User: What are the target and the starting design, and how does the design sit?

The target, a DUF1642 domain-containing protein from Enterococcus: MDLKKDQIDKKWMCSLKEDIWKACDYFDTKEEAIKAGLESAHRFNCNPDTEYLDDEMGSTPDEVVTEFLVGQINASAVPFCVDTLIENVQESAYDEGGEWADTYLDDVTKEDREELENLVFDWFIRNDYLPRWYTISSVEIIQSLNEF

The starting design: GSSSAERRTELLKAALAVIAKGRDILEEAGYEVKEVIVALDRLDDDDDDDDDERYIIYIFFEVEKGDDVDFFFEKVDFYVDQ

The predicted pose of the binder on its target:
């Protein structure tokens, strides 16, 4: 089963750069991402000639890692509004039927709108048409402190 | 600047008791503590009018027991009152 995109929504990841989030290790919580980031940075700093951070941090630096970022993955939503769909159908009906179509679909209930919305979203999910891009939120800087 | 360095020193002092206790617990469990790394996460809201400052201090212990290397983490939730 391919659960790629839905499985990473709201997960956390690490990065060395604020504008590049190419890591492929994902974590259920911010704390787990921080822990993994600290372990990865330490491992790299101990053996910079043989370790790399591309999977963990999206890139591999040429100097000691003393800070990194964590951020939360937000899967982009399908930009769909069921009310707009219904209005478009009503407009097309009025273009065809004029005043005979004045009340067409005026009786659609809230429950019926929700059902239609769910059917459309289910179609996007089932056919793998969900947006493939992500945004990153809640970005925080994790800095190693001197003196230990 | 200098306020950043002073803040860092204050946060390290706040963590010292946790570090000492963690070291004692790990050594009683038979670990040798090889390195302690202290990392800081400053939690700000964007556009925060009150300058509310919350820090989480992460304390990372690299330890050994026999030939095995292991890692332990603690955190300290630290608020700066104005």
């Amino acid at each position: 089963m391919d659960l790629k995109k839905d499985q990473i929504d709201k997960k956390w990841m690490c990065s060395l750069k604020e504008d590049i989030w190419k890591a492929c290790d994902y974590f259920d919580t911010k704390e787990e991402a921080i822990k993994a980031g600290l372990e990865s940075a330490h491992r790299f700093n101990c053996n910079p000639d043989t370790e790399y951070l591309d999977d963990e941090m999206g890139s591999t630096p040429d100097e000691v890692v003393t800070e990194f970022l964590v951020g939360q993955i937000n899967a982009s939503a399908v930009p769909f509004c069921v009310d707009t769909l219904i209005e478009n159908v009503q407009e097309s009906a009025y273009d065809e039927g004029g005043e005979w179509a004045d009340t067409y679909l005026d009786d659609v209930t809230k429950e019926d709108r929700e059902e239609l919305e769910n059917l459309v979203f289910d179609w996007f999910i089932r056919n793998d048409y969900l947006p493939r891009w992500y945004t990153i939120s809640s970005v925080e800087i994790i800095q190693s402190l001197n003196e230990f | 600047g200098s306020s950043s360095a002073e803040r860092r020193t204050e946060l390290l002092k706040a963590a010292l008791a946790v570090i000492a206790k963690g070291r004692d617990i790990l050594e009683e469990a038979g670990y040798e503590v090889k390195e302690v790394i202290v990392a800081l996460d400053r939690l700000d809201d964007d556009d925060d009018d009150d300058d509310d400052e919350r820090y989480i201090i992460y304390i990372f212990f690299e330890v050994e027991k026999g030939d095995d290397v292991d890692f332990f983490f603690e955190k300290v939730d630290f608020y700066v009152d104005q």

Advisor: This 82-residue minibinder, with a helix and three strands, has no reliable placement on the target. All structures and binding effects here are computed, not measured. Each step is compared with the parent sequence, the best design so far.

User: What does I19V+F71Y do, in the binder's helix and third strand?

Advisor: It is predicted to be neutral, and the parent sequence stays. Trimming a methyl group and adding a hydroxyl leave the binder without a clear position.

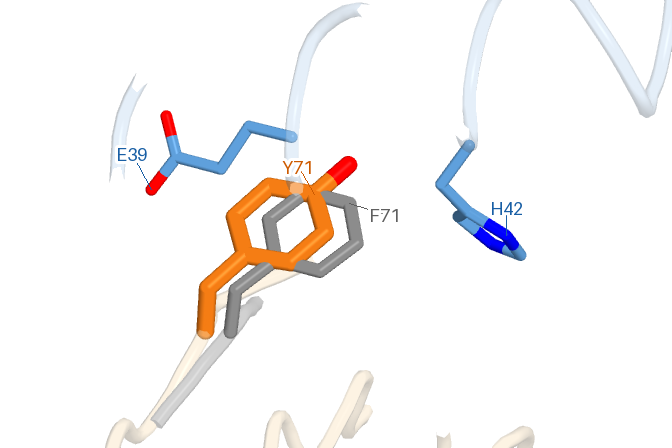
F71Y near target Glu39 and His42, with the old side chain gray, the new one orange and target residues blue. These views use one predicted model apiece and draw its polar contacts as dashes; the description keeps to bonds found in a majority of the models.

User: And E62Q+F73V, in the second and third strands?

Advisor: Predicted affinity falls. The swaps remove a charge and an aromatic ring, but neither design docks convincingly, so contacts cannot explain the drop.

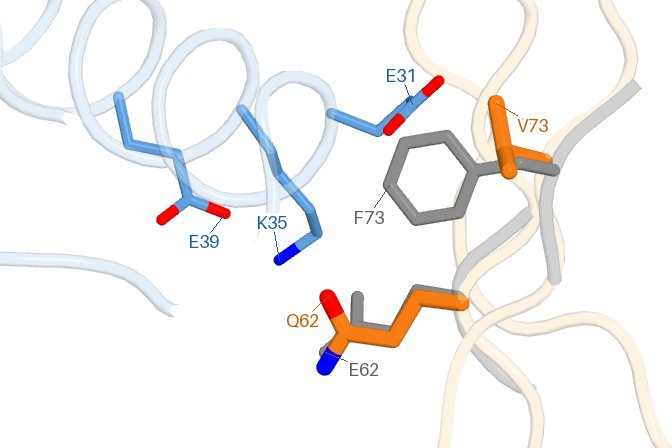
Overlay of E62Q+F73V near target Glu31, Lys35 and Glu39.

User: What about F60Y, in the second strand?

Advisor: It comes out behind in the prediction. The added hydroxyl may be unwelcome at a position suited to hydrocarbon, though the placement is too uncertain to tell.

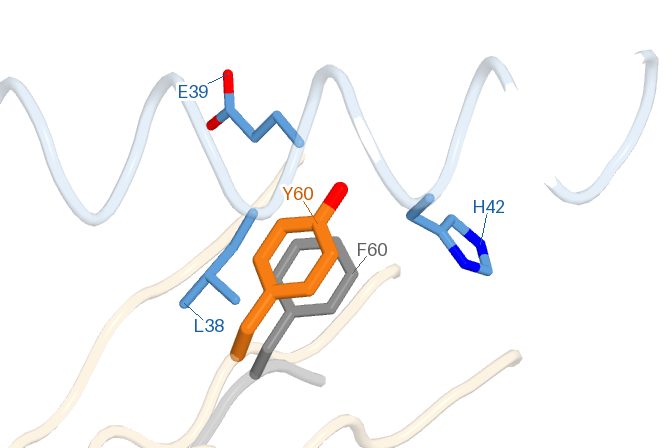
F60Y near target Leu38, Glu39 and His42.

User: How does V38M+D41E fare, in the first strand?

Advisor: The pair is predicted to be deleterious. Both side chains lengthen, the binder remains unsettled, and the cause is unclear.

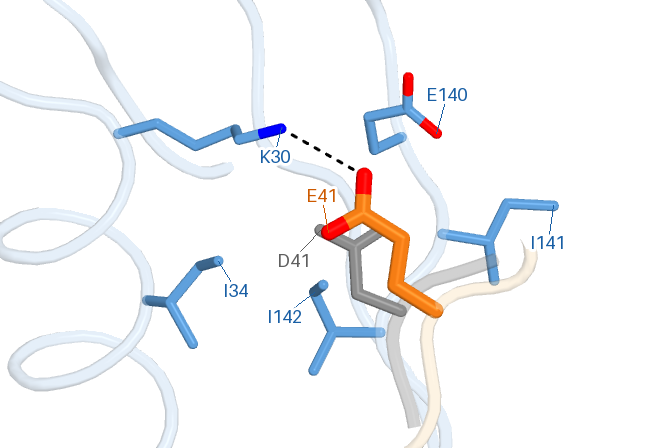
D41E near target Lys30, Glu140 and Ile142.

User: And E35D+L40M, in the same strand?

Advisor: Predicted affinity rises, and this becomes the parent sequence. A definite arrangement appears, with binder Asp35 against target His42. Binder Met40 forms a backbone-to-backbone hydrogen bond with target Gln143, as paired strands do, and rests on that residue and target Leu145. Flexible methionine may fit well there, but either swap could be responsible.

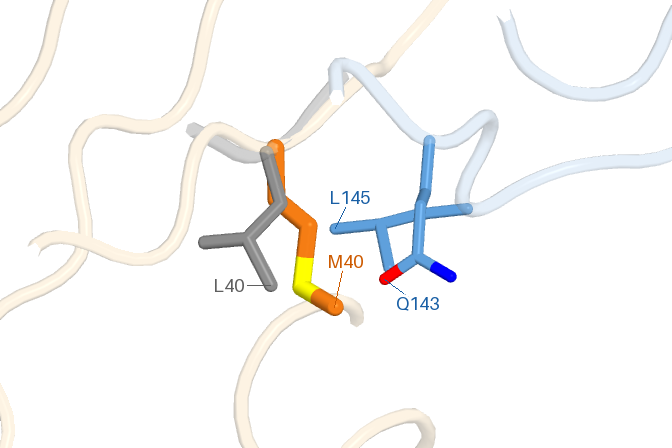
L40M beside target Gln143 and Leu145.

User: What happens with D35E+A39R?

Advisor: Predicted affinity falls steeply, and the placement becomes uncertain again. In the parent sequence, binder Ala39 grazes target Leu38 and the stretch from Ile142 to Leu145. Arginine is probably too bulky for that space, although undoing the swap at binder position 35 may contribute.

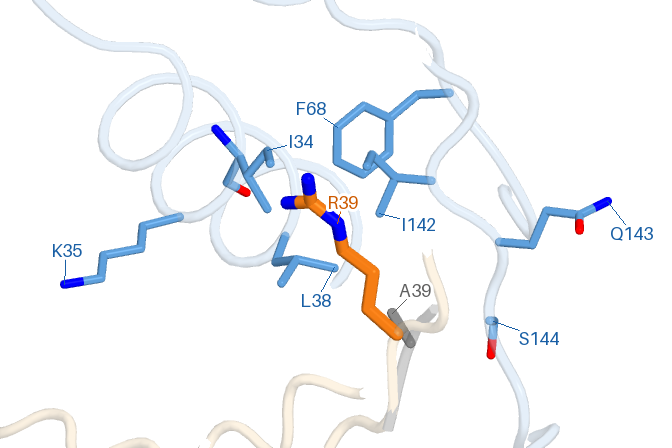
Overlay of A39R near target Leu38, Ile142 and Gln143.

User: What about Y58N, in the second strand?

Advisor: It is predicted to be severely damaging. Binder Tyr58 lies against Ile34 and Leu38 on a target helix, and with asparagine no dependable pose remains. A small polar side chain presumably cannot cover that hydrophobic patch.

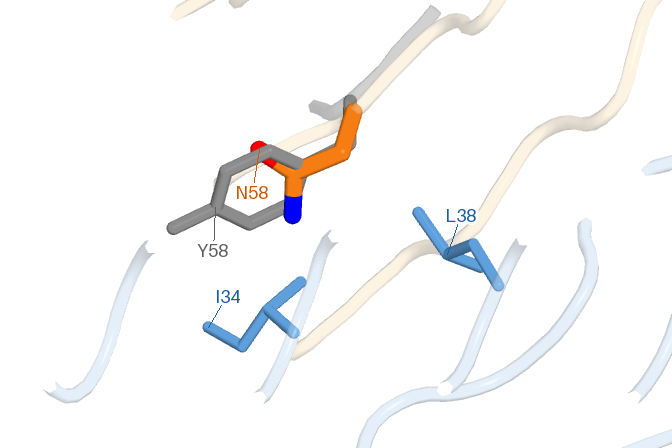
Overlay of Y58N near target Ile34 and Leu38.

User: And R8F+D35R, in the helix and first strand?

Advisor: This comes out far behind in the prediction, with no clear docking. In the parent sequence, binder Arg8 packs against target Leu145, hydrogen-bonds to its backbone and forms a salt bridge with target Glu147. Phenylalanine can make neither polar interaction. The other swap reverses a charge beside target His42, so both could matter.

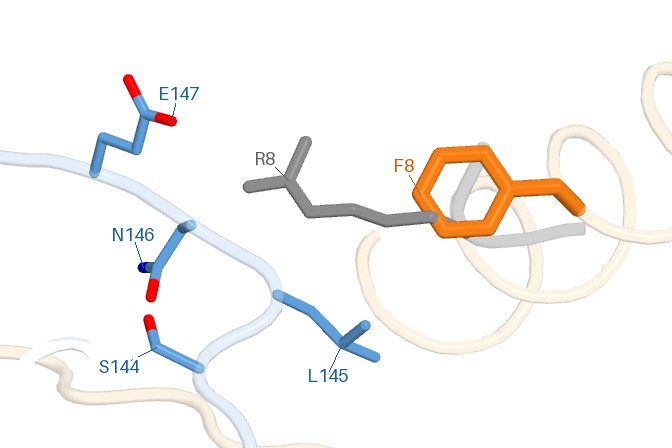
Overlay of R8F near target Leu145, Asn146 and Glu147.

User: What does R42K+F73M do, in the first and third strands?

Advisor: Predicted affinity is much higher, making this the parent sequence. Binder Lys42 only brushes target Ile141, as the arginine did. Binder Phe73 touched target Lys35 and Leu38, whereas Met73 touches Ile34 and Lys35.

Elsewhere, binder Leu12 reaches target Leu145, binder Phe60 trades target His42 for Lys35, and binder Phe71 gains a hydrogen bond involving backbone with target Lys35. Binder Val38 stops packing against target Asn146. Methionine may let the sheet settle better on the target helix, but neither swap is tested alone.

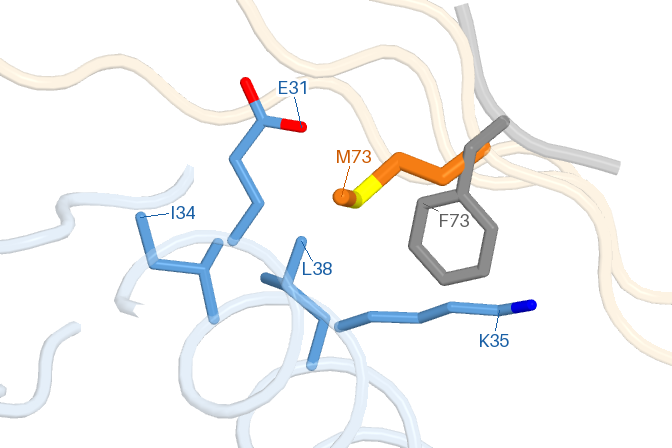
F73M beside target Glu31, Ile34, Lys35 and Leu38.

User: How about A39G+E62L?

Advisor: The pair is predicted to be strongly deleterious. Binder Ala39 packs against target Leu38, which glycine merely skims. Binder Glu62 hydrogen-bonds to target His42, while leucine finds no lasting contact. Binder Asp35 picks up a bond to that histidine, but binder Arg8 loses its bond to target Leu145. Both the alanine's methyl group and the glutamate's polar tip may be useful.

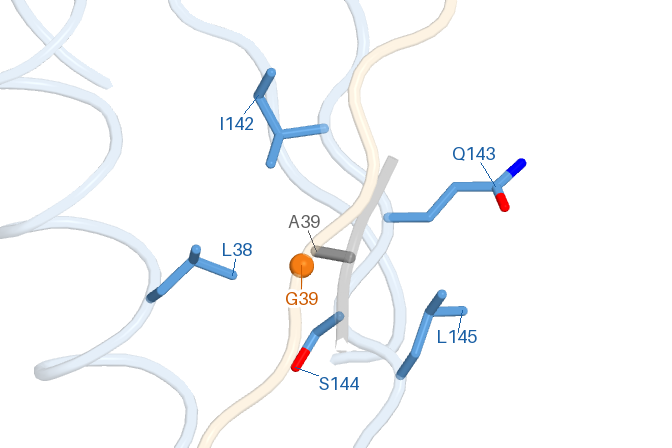
A39G beside target Leu38, Gln143 and Leu145.

User: And F60L?

Advisor: It is predicted to be beneficial and joins the parent sequence. Binder Leu60 touches the same target residues as the phenylalanine: Lys35, Leu38 and Glu39. Around it, binder Phe71 reaches target His42, and binder Met73 shifts from target Ile34 to Glu31, against which binder Lys75 stops packing. A smaller side chain that is still hydrophobic seems to fit this helix face better.

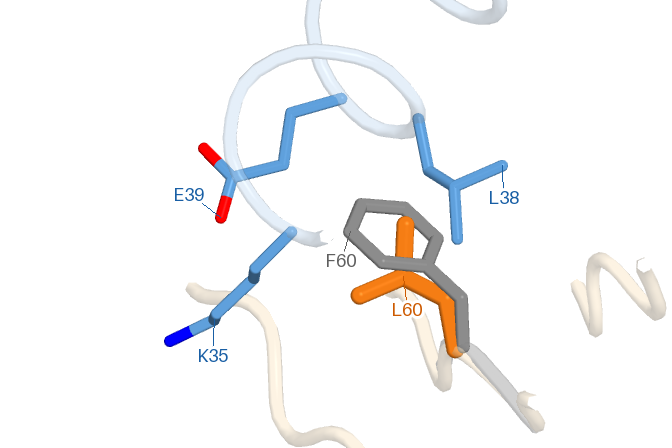
F60L beside target Lys35, Leu38 and Glu39.

User: What about V36I+I37V, in the first strand?

Advisor: Predicted affinity is about the same, so the parent sequence stays. Binder residue 36 keeps its backbone hydrogen bond with target Asn146, and binder residue 37 still leans on target His42, although binder Phe71 slips off it. Both remain branched hydrophobic residues suited to a strand, which may explain the tolerance.

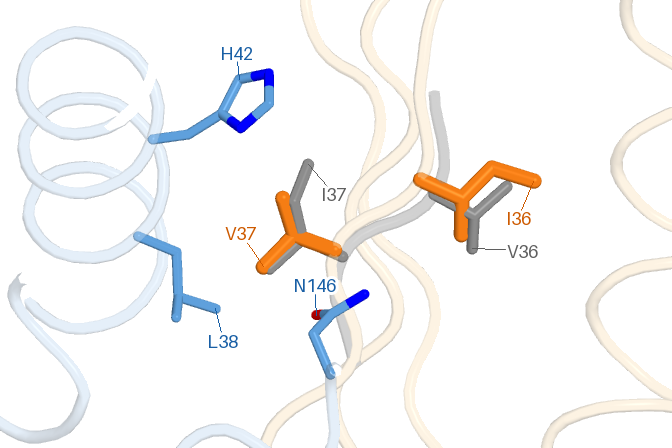
V36I+I37V near target Leu38, His42 and Asn146.

User: And L11M+F71A, in the helix and third strand?

Advisor: Predicted affinity is lower. Binder Met11 hardly reaches target Leu145, where the leucine packed. Binder Ala71 keeps the contacts with target Lys35 and Glu39 but loses His42, whose hydrogen bond passes from binder Glu62 to Asp35. Reduced hydrophobic coverage at either site could account for the result.

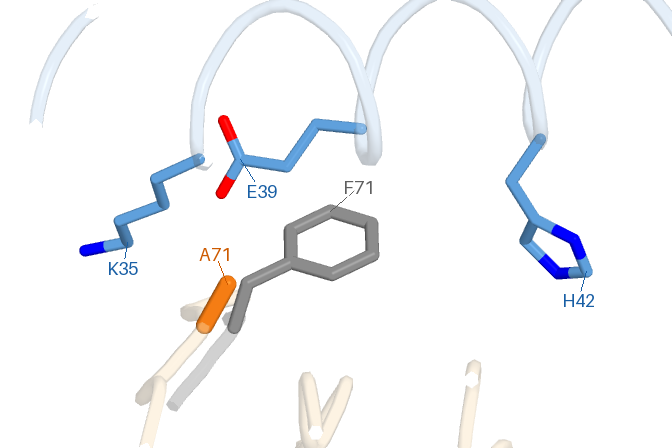
F71A near target Lys35, Glu39 and His42.

User: What does R8F+D35E do?

Advisor: It comes out far behind in the prediction. Binder Glu35 rests on target His42 as the aspartate did, but binder Phe8 has no steady partner, giving up the arginine's bond and packing with target Leu145. Binder Leu12 also leaves that leucine, and binder Met40 stops packing against target Gln143. The contacts point toward position 8, without isolating it.

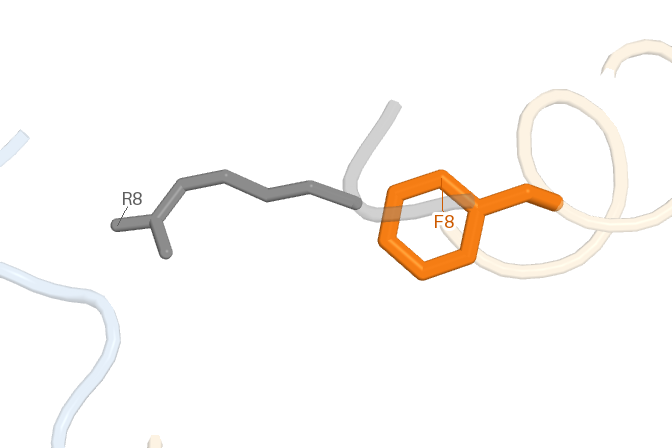
Overlay of R8F, with no target residue close enough to be drawn.

User: How does V36L+L60N fare?

Advisor: Predicted affinity drops sharply, and the binder has no reliable position. Asparagine puts a polar group where binder Leu60 covers target Leu38, a likely cost. Leucine at binder position 36 also favors strands less than valine and might disturb the backbone bond with target Asn146.

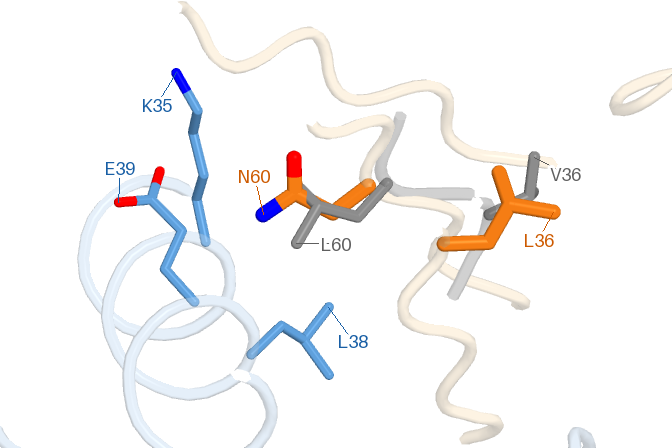
Overlay of V36L+L60N near target Lys35, Leu38 and Glu39.

User: And D41V+K42V, in the first strand?

Advisor: The pair is predicted to be highly damaging. Binder Val41 keeps the aspartate's contacts with target Glu140 and Ile142 while removing a close pair of negative charges. Binder Val42 goes beyond the lysine's light touch, forming a backbone bond with target Ile141 and packing against it and Gln143. These changes look favorable, so the contacts do not explain the loss.

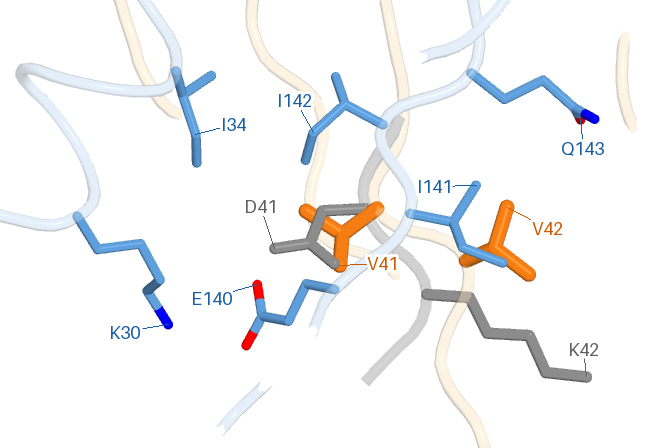
D41V+K42V beside target Glu140, Ile141, Ile142 and Gln143.

User: What about R8Y+L43E?

Advisor: Predicted affinity falls. Binder Tyr8 only grazes target Leu145, without the arginine's hydrogen bond, and binder Leu12 loses contact too. Binder Glu43, replacing a leucine that hardly touched target Glu140, forms a salt bridge with target Lys30, as does binder Asp41. However, it also sits near Glu140's like charge. That repulsion and the looser helix may outweigh the new bridges.

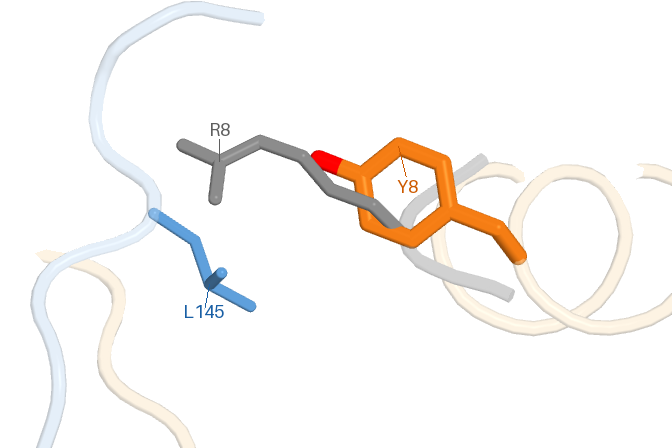
Overlay of R8Y near target Leu145.

User: And R8I+K75N, in the helix and third strand?

Advisor: This is predicted to be deleterious. Binder Ile8 makes no lasting contact, and binder Leu12 again leaves target Leu145. Binder Asn75 replaces the lysine's salt bridge to target Glu31 with a hydrogen bond. Shorter, uncharged side chains may hold less well at either site.

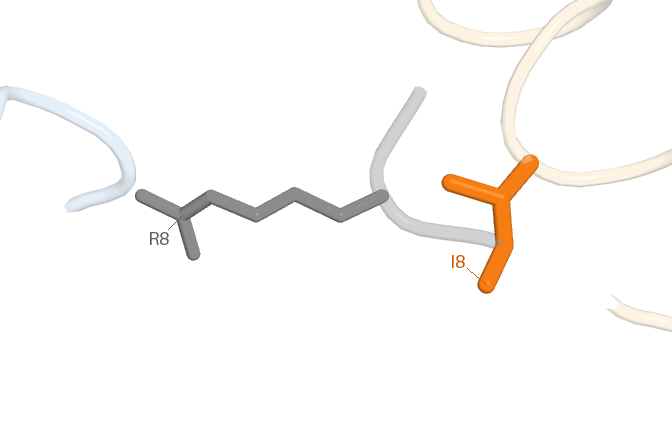
Overlay of R8I, with no target residue close enough to be drawn.

User: What happens with R8F+M40A?

Advisor: It comes out behind in the prediction. Binder Phe8 just brushes target Leu145, with no hydrogen bond, and binder Leu12 loses it. Binder Ala40 retains the backbone bond with target Gln143 and touches Leu145, but no longer packs against the glutamine. Strand pairing thus appears to survive a small side chain, though the two swaps' effects cannot be separated.

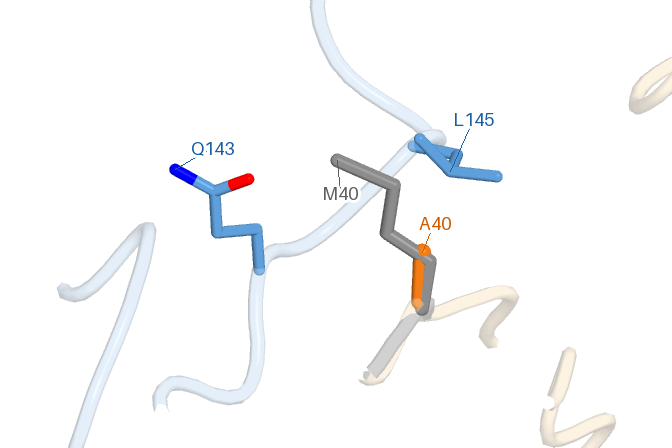
M40A beside target Gln143 and Leu145.

User: Which design is best overall?

Advisor: The parent sequence carrying E35D+L40M+R42K+F60L+F73M, which comes out far ahead of the start in the prediction and has a confidently modelled interface.

Its sequence: GSSSAERRTELLKAALAVIAKGRDILEEAGYEVKDVIVAMDKLDDDDDDDDDERYIIYILFEVEKGDDVDFFMEKVDFYVDQ

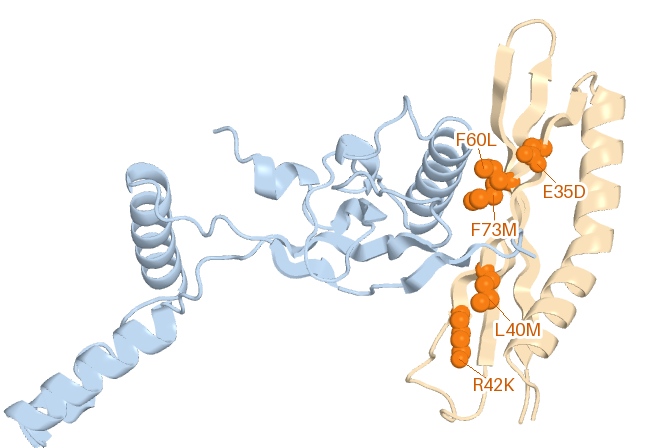
The final complex, with the target pale blue, the binder pale orange and side chains that differ from the start as orange spheres.

User: What does this target want from a binder?

Advisor: The predictions favor a strand that pairs with the target's C-terminal stretch, with binder Val36, Val38 and Met40 making backbone bonds to target Asn146, Leu145 and Gln143 respectively. Binder Leu11 and Leu12 cover target Leu145, while binder Arg8 bonds to its backbone. Every replacement of that arginine fares worse, though always alongside another swap.

Against the target helix, they favor hydrophobic side chains of fitting size: binder Tyr58 on target Ile34, binder Ala39 and Leu60 on target Leu38, and binder Phe71 and Met73 along target Glu31 to His42. Single swaps support tyrosine over asparagine at 58 and leucine over phenylalanine at 60. Polar partners line the rim, with binder Asp35 and Glu62 at target His42 and binder Lys75 at target Glu31.

The predictions argue against small polar residues at binder positions 58 and 60, arginine or glycine at 39, and valines at both 41 and 42, although most of that evidence comes from paired swaps.